# Minibinder mutations against a class 2 lysyl-tRNA synthetase

The target was class 2 lysyl-tRNA synthetase from Ectothiorhodospira, possibly a single domain of it.

Target sequence: MDKSRLYRHAKELRQQSTDAENLLWYHLRGRRMWGLKFRRQKVIGPYIVDFVCIEAGLIIEADGGQHADRCLRDSERSAFLEQRGFEVLRFWNHEILLETECVLRQIWEVLDRRG

Starting binder sequence: DRLEREYAQTARQLERLLARARNPEQREQIAASIESLERARRRGDSMLAVITFLFRFRYLQRLVDADNAQ

Predicted structure:
């Protein structure tokens, strides 16, 4: 694989991640989801999480799926966050962008359960 | 009204994108988005729905542009 194709692929994945995060934030900001306060890019321990609702103990992450060893790191990350009382929801960027209503319904259902 | 104009504009953008898309999977995704947009339009869903479809249009446009450049 030449470096030009790799660069274009990486650039597109970053753009998809930015768009997916911005769209999801648009739906979560301003207490739009059940009046709950979500925070963006919050530091928790050694990690920075995409979105978190402290009140509900819910973390939401948009995932581009770029790295082969991501599953192992995700397990360690999830274990750390779960030990501190958070539930972690992960969505693929394409799910957020193409199936937005389904993503929001899943978030709503978790918030309802934890509520 | 403004909401109807925004739905109409977004629908035109998706239709124009479909017209130049070559990849069958992308064509299917664009067509499904048009159907969903028209359903939201008929329900009278708010500007939040229009914004959602604009983000989706941008994503699909980038996929089509990248594929067409190949």
């Amino acid at each position: 694989m030449d470096k030009s194709r790799l660069y274009r692929h990486a650039k597109e994945l970053r753009q998809q991640s930015t768009d997916a995060e911005n769209l999801l934030w648009y739906h979560l900001r301003g207490r739009r989801m059940w009046g709950l306060k979500f925070r963006r890019q919050k530091v928790i321990g050694p990690y920075i999480v995409d979105f978190v609702c402290i009140e509900a103990g819910l973390i939401i992450e948009a995932d581009g799926g770029q790295h082969a060893d991501r599953c192992l790191r995700d397990s360690e990350r999830s274990a750390f966050l779960e030990q501190r009382g958070f539930e972690v929801l992960r969505f693929w960027n394409h799910e957020i962008l193409l199936e937005t209503e389904c993503v929001l319904r899943q978030i709503w259902e978790v918030l309802d359960r934890r509520g | 009204d403004r909401l109807e104009r925004e739905y109409a504009q977004t629908a035109r953008q998706l239709e124009r994108l479909l017209a130049r898309a070559r990849n069958p999977e992308q064509r299917e995704q664009i067509a499904a988005s048009i159907e969903s947009l028209e359903r939201a339009r008929r329900r009278g869903d708010s500007m939040l729905a229009v914004i959602t479809f604009l983000f989706r249009f941008r994503y699909l446009q980038r996929l089509v542009d990248a594929d067409n450049a190949q």

All structures and binding outcomes here were computed predictions, and none was measured in an experiment.

## Trial 1: F55Q

F55, on the binder's third helix, rested against the target's D19, N22 and L23. F55Q placed the binder far below the starting design in predicted binding. The variant had no reliably modelled pose, so its contacts could not be read. A flexible, polar glutamine probably could not replace the broad ring that had covered the target's L23.

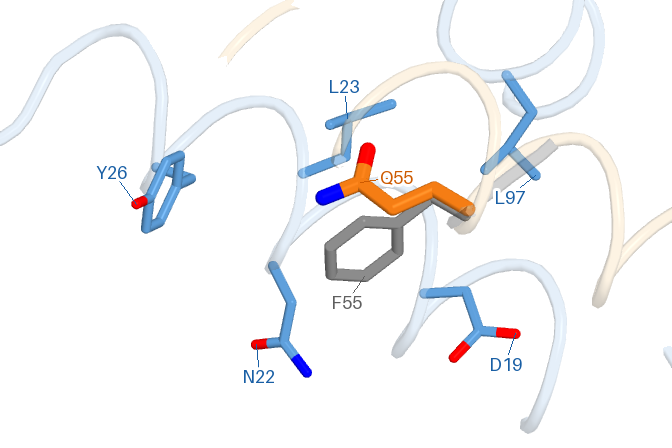
F55Q overlaid on the earlier pose near target D19, N22, L23, Y26 and L97, with the old side chain gray, the new one orange and target residues blue. The close-ups each come from a single predicted structure, whose polar contacts are dashed; some don't hold up in repeat predictions, and the text doesn't count them.

## Trial 2: R58E+R62H+L63V

On the same helix, R58 and R62 each formed a salt bridge with the target's D19, while L63 had no stable contact. The predicted verdict was a severely impaired binder, and no dependable pose emerged. Removing two positive charges and adding a negative one near D19 was a plausible cause, although the three mutations could not be judged separately.

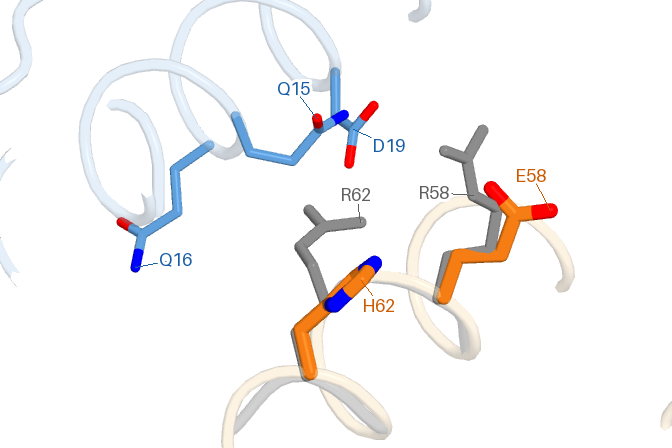
R58E and R62H overlaid on the earlier pose, with target Q15, Q16 and D19.

## Trial 3: T52E

The binder's T52 sat against the target's L23 and T100 and hydrogen-bonded to its H27. According to the model, T52E sharply decreased binding and left the binder's placement uncertain. Threonine offers a methyl group and a hydroxyl in little space. Glutamate was probably too long for this spot, and its charge would have been costly to bury beside a leucine.

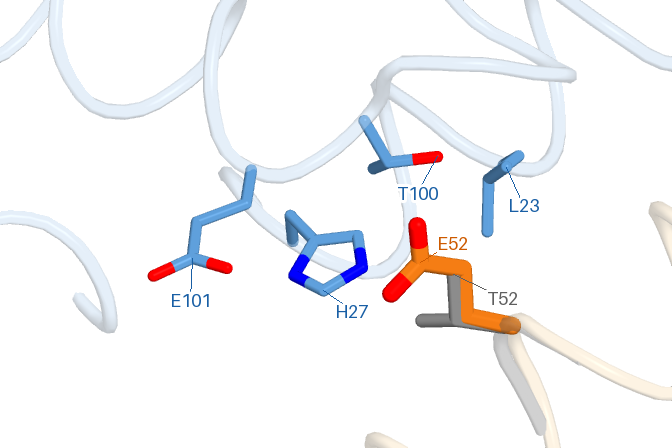
T52E overlaid on the earlier pose, with target L23, H27, T100 and E101.

## Trial 4: L63Q

L63, toward the end of the binder's third helix, had no lasting contact with the target. With L63Q included, the binder was expected to outbind the starting design. Q63 hydrogen-bonded to the target's E12, which suggested that an amide suited this polar edge better than a hydrocarbon side chain. The variant became the best design so far.

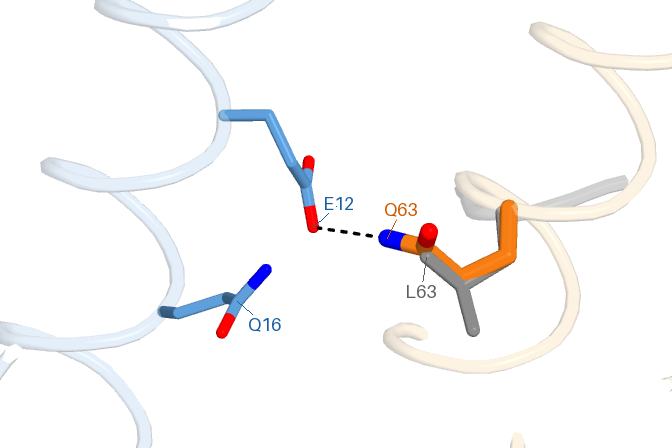
L63Q, with target E12 and Q16.

## Trial 5: Y59K

The binder's Y59 lay against the target's Q16, L97 and L98. Y59K greatly loosened the predicted grip, and the model settled on no convincing pose. Lysine likely covered the two leucines poorly, being narrower than the ring and charged at its tip.

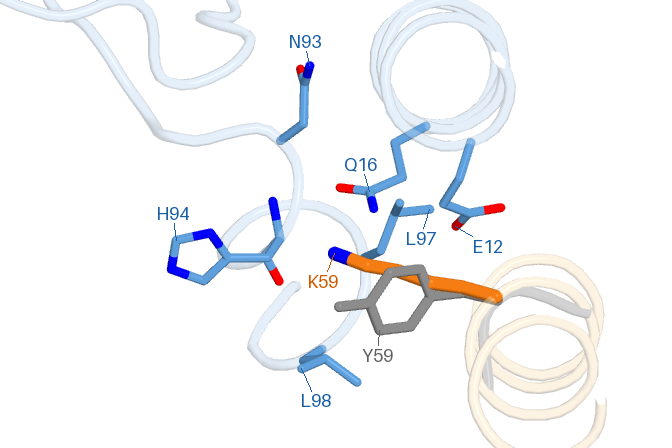
Y59K overlaid on the earlier pose, with target E12, Q16, N93, H94, L97 and L98.

## Trial 6: Y59Q

Y59Q replaced the same tyrosine, which spanned the target's Q16, L97 and L98, with a neutral amide. Predicted binding went down steeply, again without a trustworthy pose. Lysine's charge therefore seemed unlikely to be the whole explanation in the previous trial. Both substitutions removed a wide aromatic surface from the target's leucine pair.

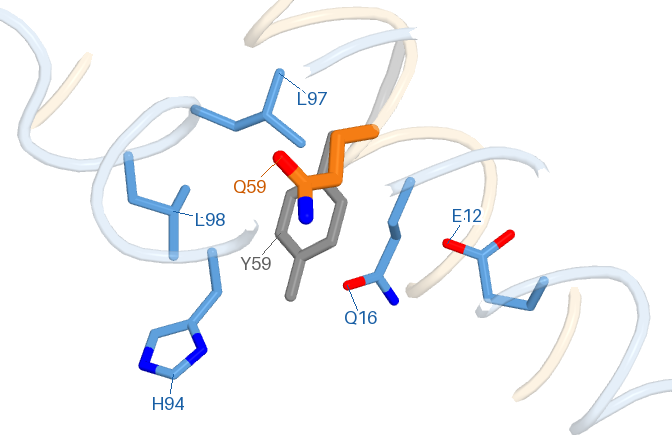
Y59Q overlaid on the earlier pose, with target E12, Q16, H94, L97 and L98.

## Trial 7: F53A

F53, on the binder's third helix, only grazed the target's E101. The prediction placed F53A below the best design so far. A53 had no stable contact, and other positions changed too: the binder's L48 exchanged the target's H27 for R32, and its F55 lost touch with the target's Y26. The phenylalanine may have helped position the helix, mattering more than its slight direct contact implied.

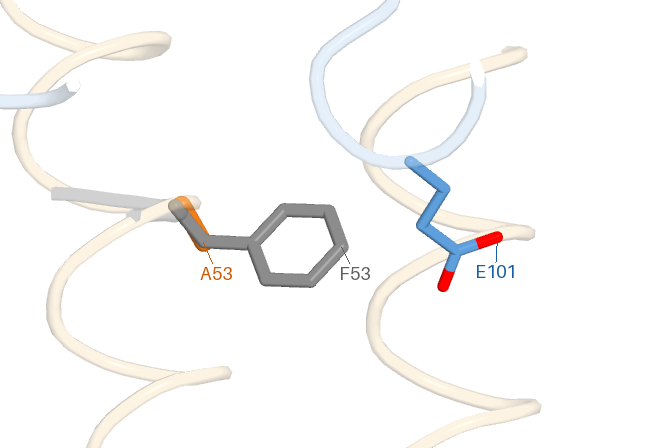
F53A, with target E101.

## Trial 8: L48Q

L48, near the start of the binder's third helix, nestled against the target's Y26 and H27. The model's verdict on L48Q was a much weaker binder, with no well-defined pose. Those two rings probably needed a nonpolar partner, and an amide would have given up contact with water for little in return.

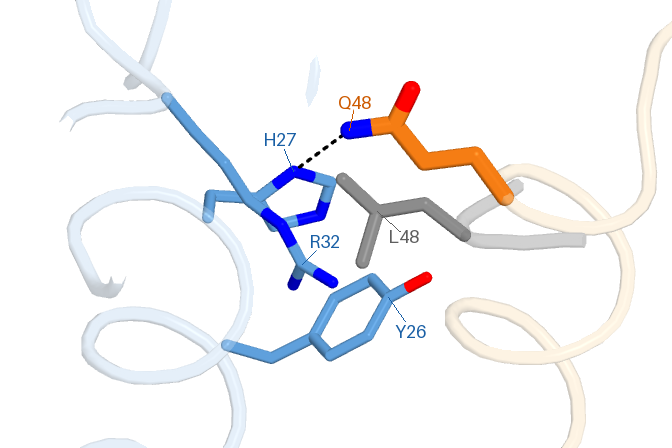
L48Q, with target Y26, H27 and R32.

## Trial 9: F55H

In the best design so far, F55 touched the target's D19, N22, L23 and Y26. According to the model, F55H greatly decreased binding, and no credible pose remained. Histidine kept an aromatic ring, but a smaller and more polar one. Taken with F55Q, this suggested that the site needed a substantial nonpolar face.

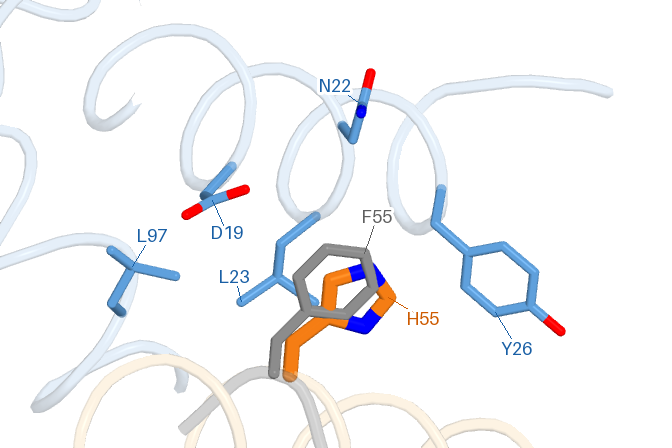
F55H, with target D19, N22, L23, Y26 and L97.

## Trial 10: F53I+F55Y+R56H

The binder's F53 brushed the target's E101, and F55 covered its D19, N22, L23 and Y26. The binder's R56 hydrogen-bonded to the target's L97 backbone and T100, leaned on L98 and formed a salt bridge with E101. With all three mutations included, the binder was expected to fall far short of the best design so far.

I53 made no lasting contact, and Y55 touched the target's D19, N22, L23 and L97. H56 kept both hydrogen bonds but lost the L98 contact and the salt bridge. Histidine's shorter reach and weaker charge may have mattered, but this trial could not apportion the loss.

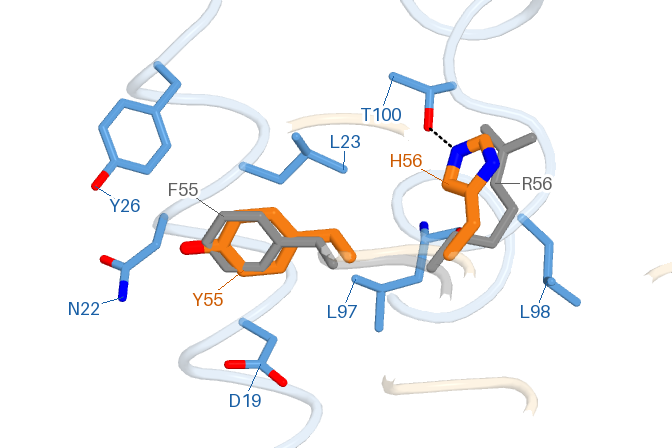
F55Y and R56H, with target D19, N22, L23, Y26, L97, L98 and T100.

## Trial 11: F53L+F55I+R56K

The same three binder positions changed: F53 beside the target's E101, F55 over the patch around L23, and R56 against L97, L98, T100 and E101. The predicted grip became far looser, and the pose could not be established. Isoleucine lacked the flat ring, and lysine retained arginine's charge without its broad array of hydrogen-bond donors. Either change, or the loss of F53, could have contributed.

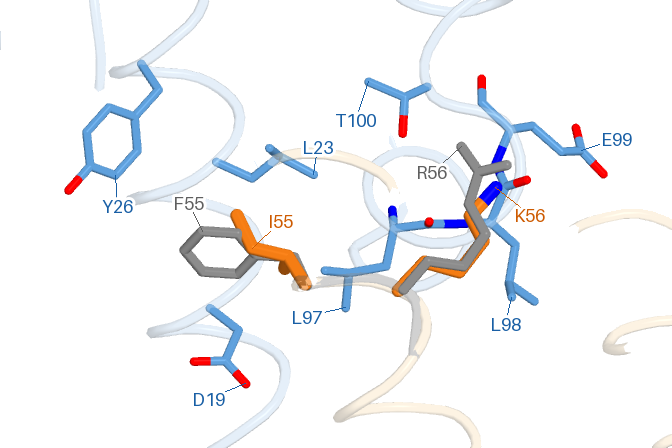
F55I and R56K overlaid on the earlier pose, with target D19, L23, Y26, L97, L98, E99 and T100.

## Trial 12: F55Y

F55Y alone added a hydroxyl to the ring lying against the target's D19, N22, L23 and Y26. Predicted binding went up, and the mutation joined L63Q in the best design so far.

Y55 kept the contacts with D19, N22 and L23, lost Y26 and showed no new hydrogen bond, so the contacts did not explain the gain. Tyrosine did preserve the six-membered ring that glutamine, histidine and isoleucine lacked. The result also pointed to F53I, R56H or their combination with Y55 as the problem in trial 10.

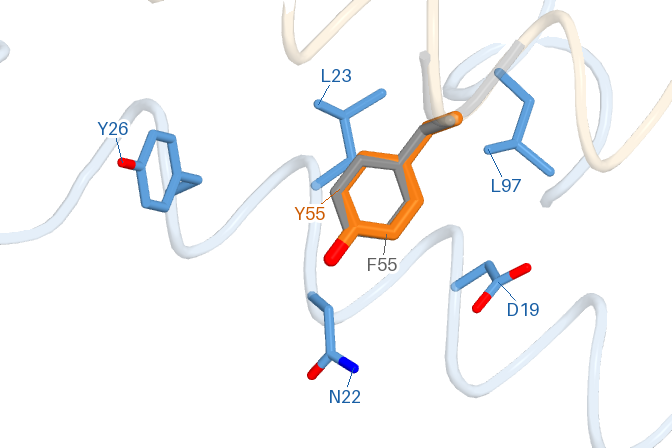
F55Y, with target D19, N22, L23, Y26 and L97.

## Trial 13: R58L

The binder's R58 formed a salt bridge with the target's D19. R58L placed the binder far below the best design so far in predicted binding. L58 found no stable partner on the target. The binder still carried R62, so that second arginine apparently could not compensate. Losing the charge pair at position 58 may also have been enough to explain trial 2.

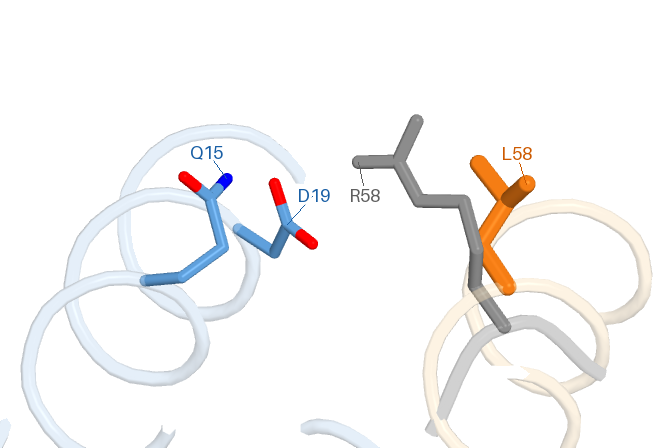
R58L, with target Q15 and D19.

## Trial 14: T52E+R56N+R62H

The binder's T52 met the target's L23, H27 and T100. R56 engaged the target's L97 and L98 backbone, T100 and E101, while R62 touched its Q15 and paired with D19. The predicted verdict was a heavily impaired binder with no reliable pose. T52E had already caused a similar loss alone, so little could be concluded about R56N or R62H.

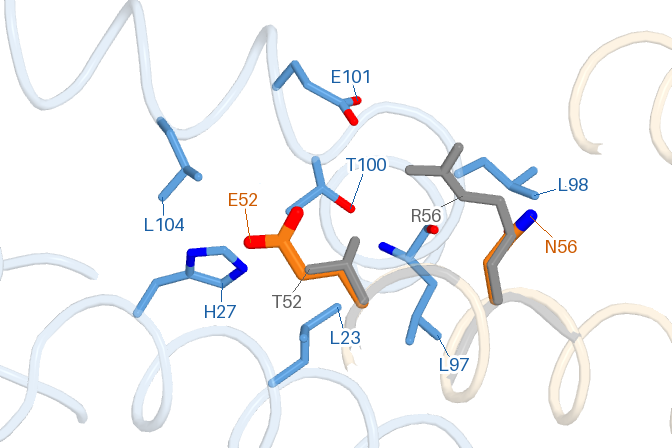
T52E and R56N overlaid on the earlier pose, with target L23, H27, L97, L98, T100, E101 and L104.

## Trial 15: L48I

L48I exchanged the leucine resting on the target's Y26 and H27 for its isomer. According to the model, it decreased binding. I48 lost Y26 and made only glancing contact with the target's H27 and R32. Isoleucine branches closer to the backbone, which probably kept its bulk from reaching the rings. Together with L48Q, this suggested that both shape and nonpolar character mattered here.

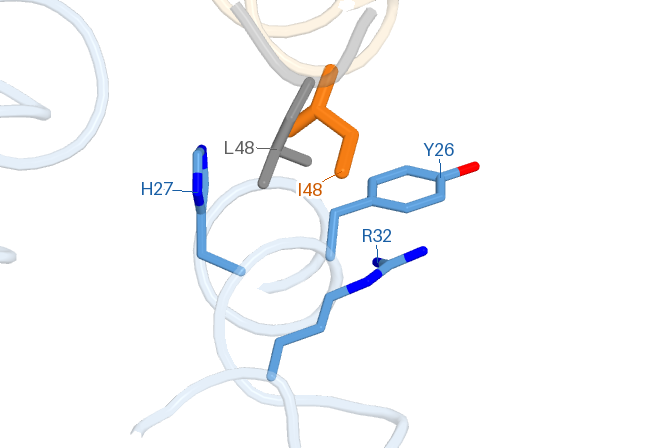
L48I, with target Y26, H27 and R32.

## Trial 16: R16A+S46G+R62Q

The binder's R16, in its first helix, and S46, in a loop, had no lasting target contacts. Its R62 touched the target's Q15 and formed a salt bridge with D19. With these mutations included, the binder was expected to outbind the best design so far, and all three were carried forward.

Q62 hydrogen-bonded to the target's Q16 in place of the old contacts, while A16 and G46 stayed out of contact. Alanine can favor a helix and glycine can ease a turn, so the gain could have come from the binder's fold as well as from the new bond. No mutation could be credited individually, but the salt bridge from position 62 was dispensable in this combination.

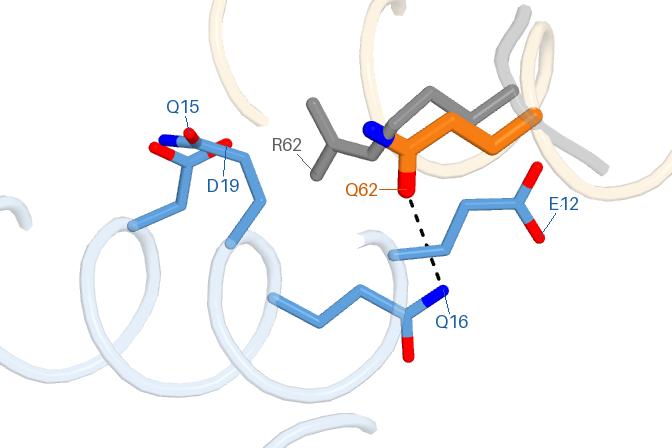
R62Q, with target E12, Q15, Q16 and D19.

## Trial 17: D67A

D67, near the binder's C-terminus, had no stable contact with the target. D67A left the predicted grip about as it was. A67 made no contact either, consistent with a position outside the interface, and the mutation was not kept.

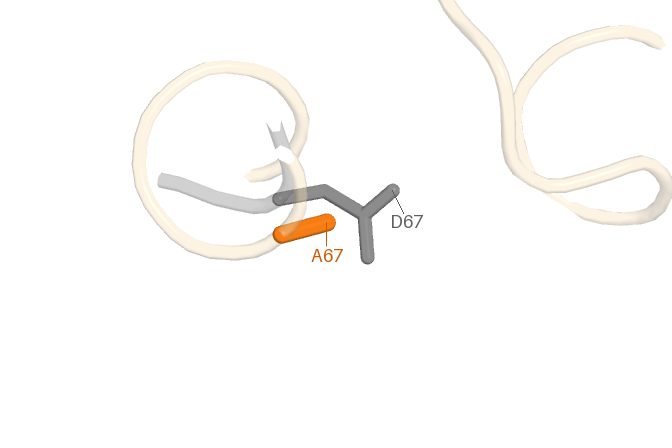
D67A, with no target residue close enough to be drawn.

## The final design

The best design overall came from trial 16 and carried R16A+S46G+F55Y+R62Q+L63Q. Its predicted binding was far better than that of the starting design, and its interface was modelled with confidence.

Final binder sequence: DRLEREYAQTARQLEALLARARNPEQREQIAASIESLERARRRGDGMLAVITFLYRFRYLQQQVDADNAQ

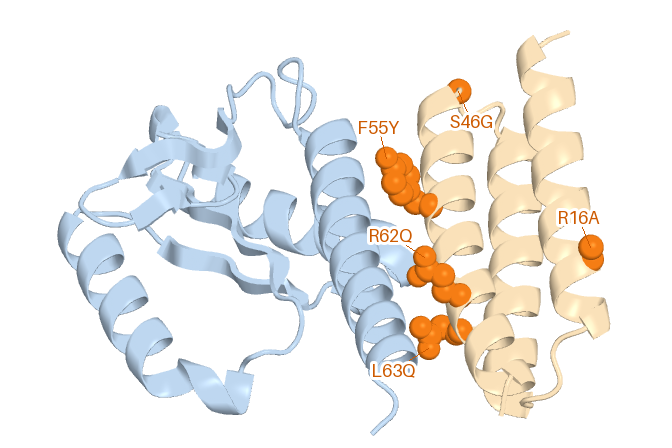
The whole final complex, with the target pale blue, the binder pale orange and the side chains that differ from the start as orange spheres.

## What this target wants from a binder

The predictions favored one helix laid across the target's D19 to H27 stretch and its L97 to T100 patch. On that helix, L48 and I51 covered the target's Y26, with L48 also reaching H27. Position 52 suited a compact threonine that could touch L23 and hydrogen-bond to H27. Position 55 favored a six-membered aromatic ring over L23, with tyrosine ahead of phenylalanine. Y59 and L60 covered the target's L98, with Y59 extending to L97 and Q16. I51 and L60 were never varied.

Among the binder's polar residues, the predictions favored arginine at 58, paired with the target's D19. R56 hydrogen-bonded to the target's L97 and L98 backbone and to T100, and seemed worth keeping, although it was only ever replaced alongside other mutations. Glutamines suited the edge positions 62 and 63, with two cautions: R62Q was never tried alone, and the bond from Q63 to the target's E12 was not a stable contact in the final model.

The predictions disfavored glutamine or isoleucine at binder position 48, glutamate at 52, smaller polar side chains at 55, loss of the charge at 58, and lysine or glutamine at 59. They also argued against trimming F53 to alanine, despite how little it touched the target.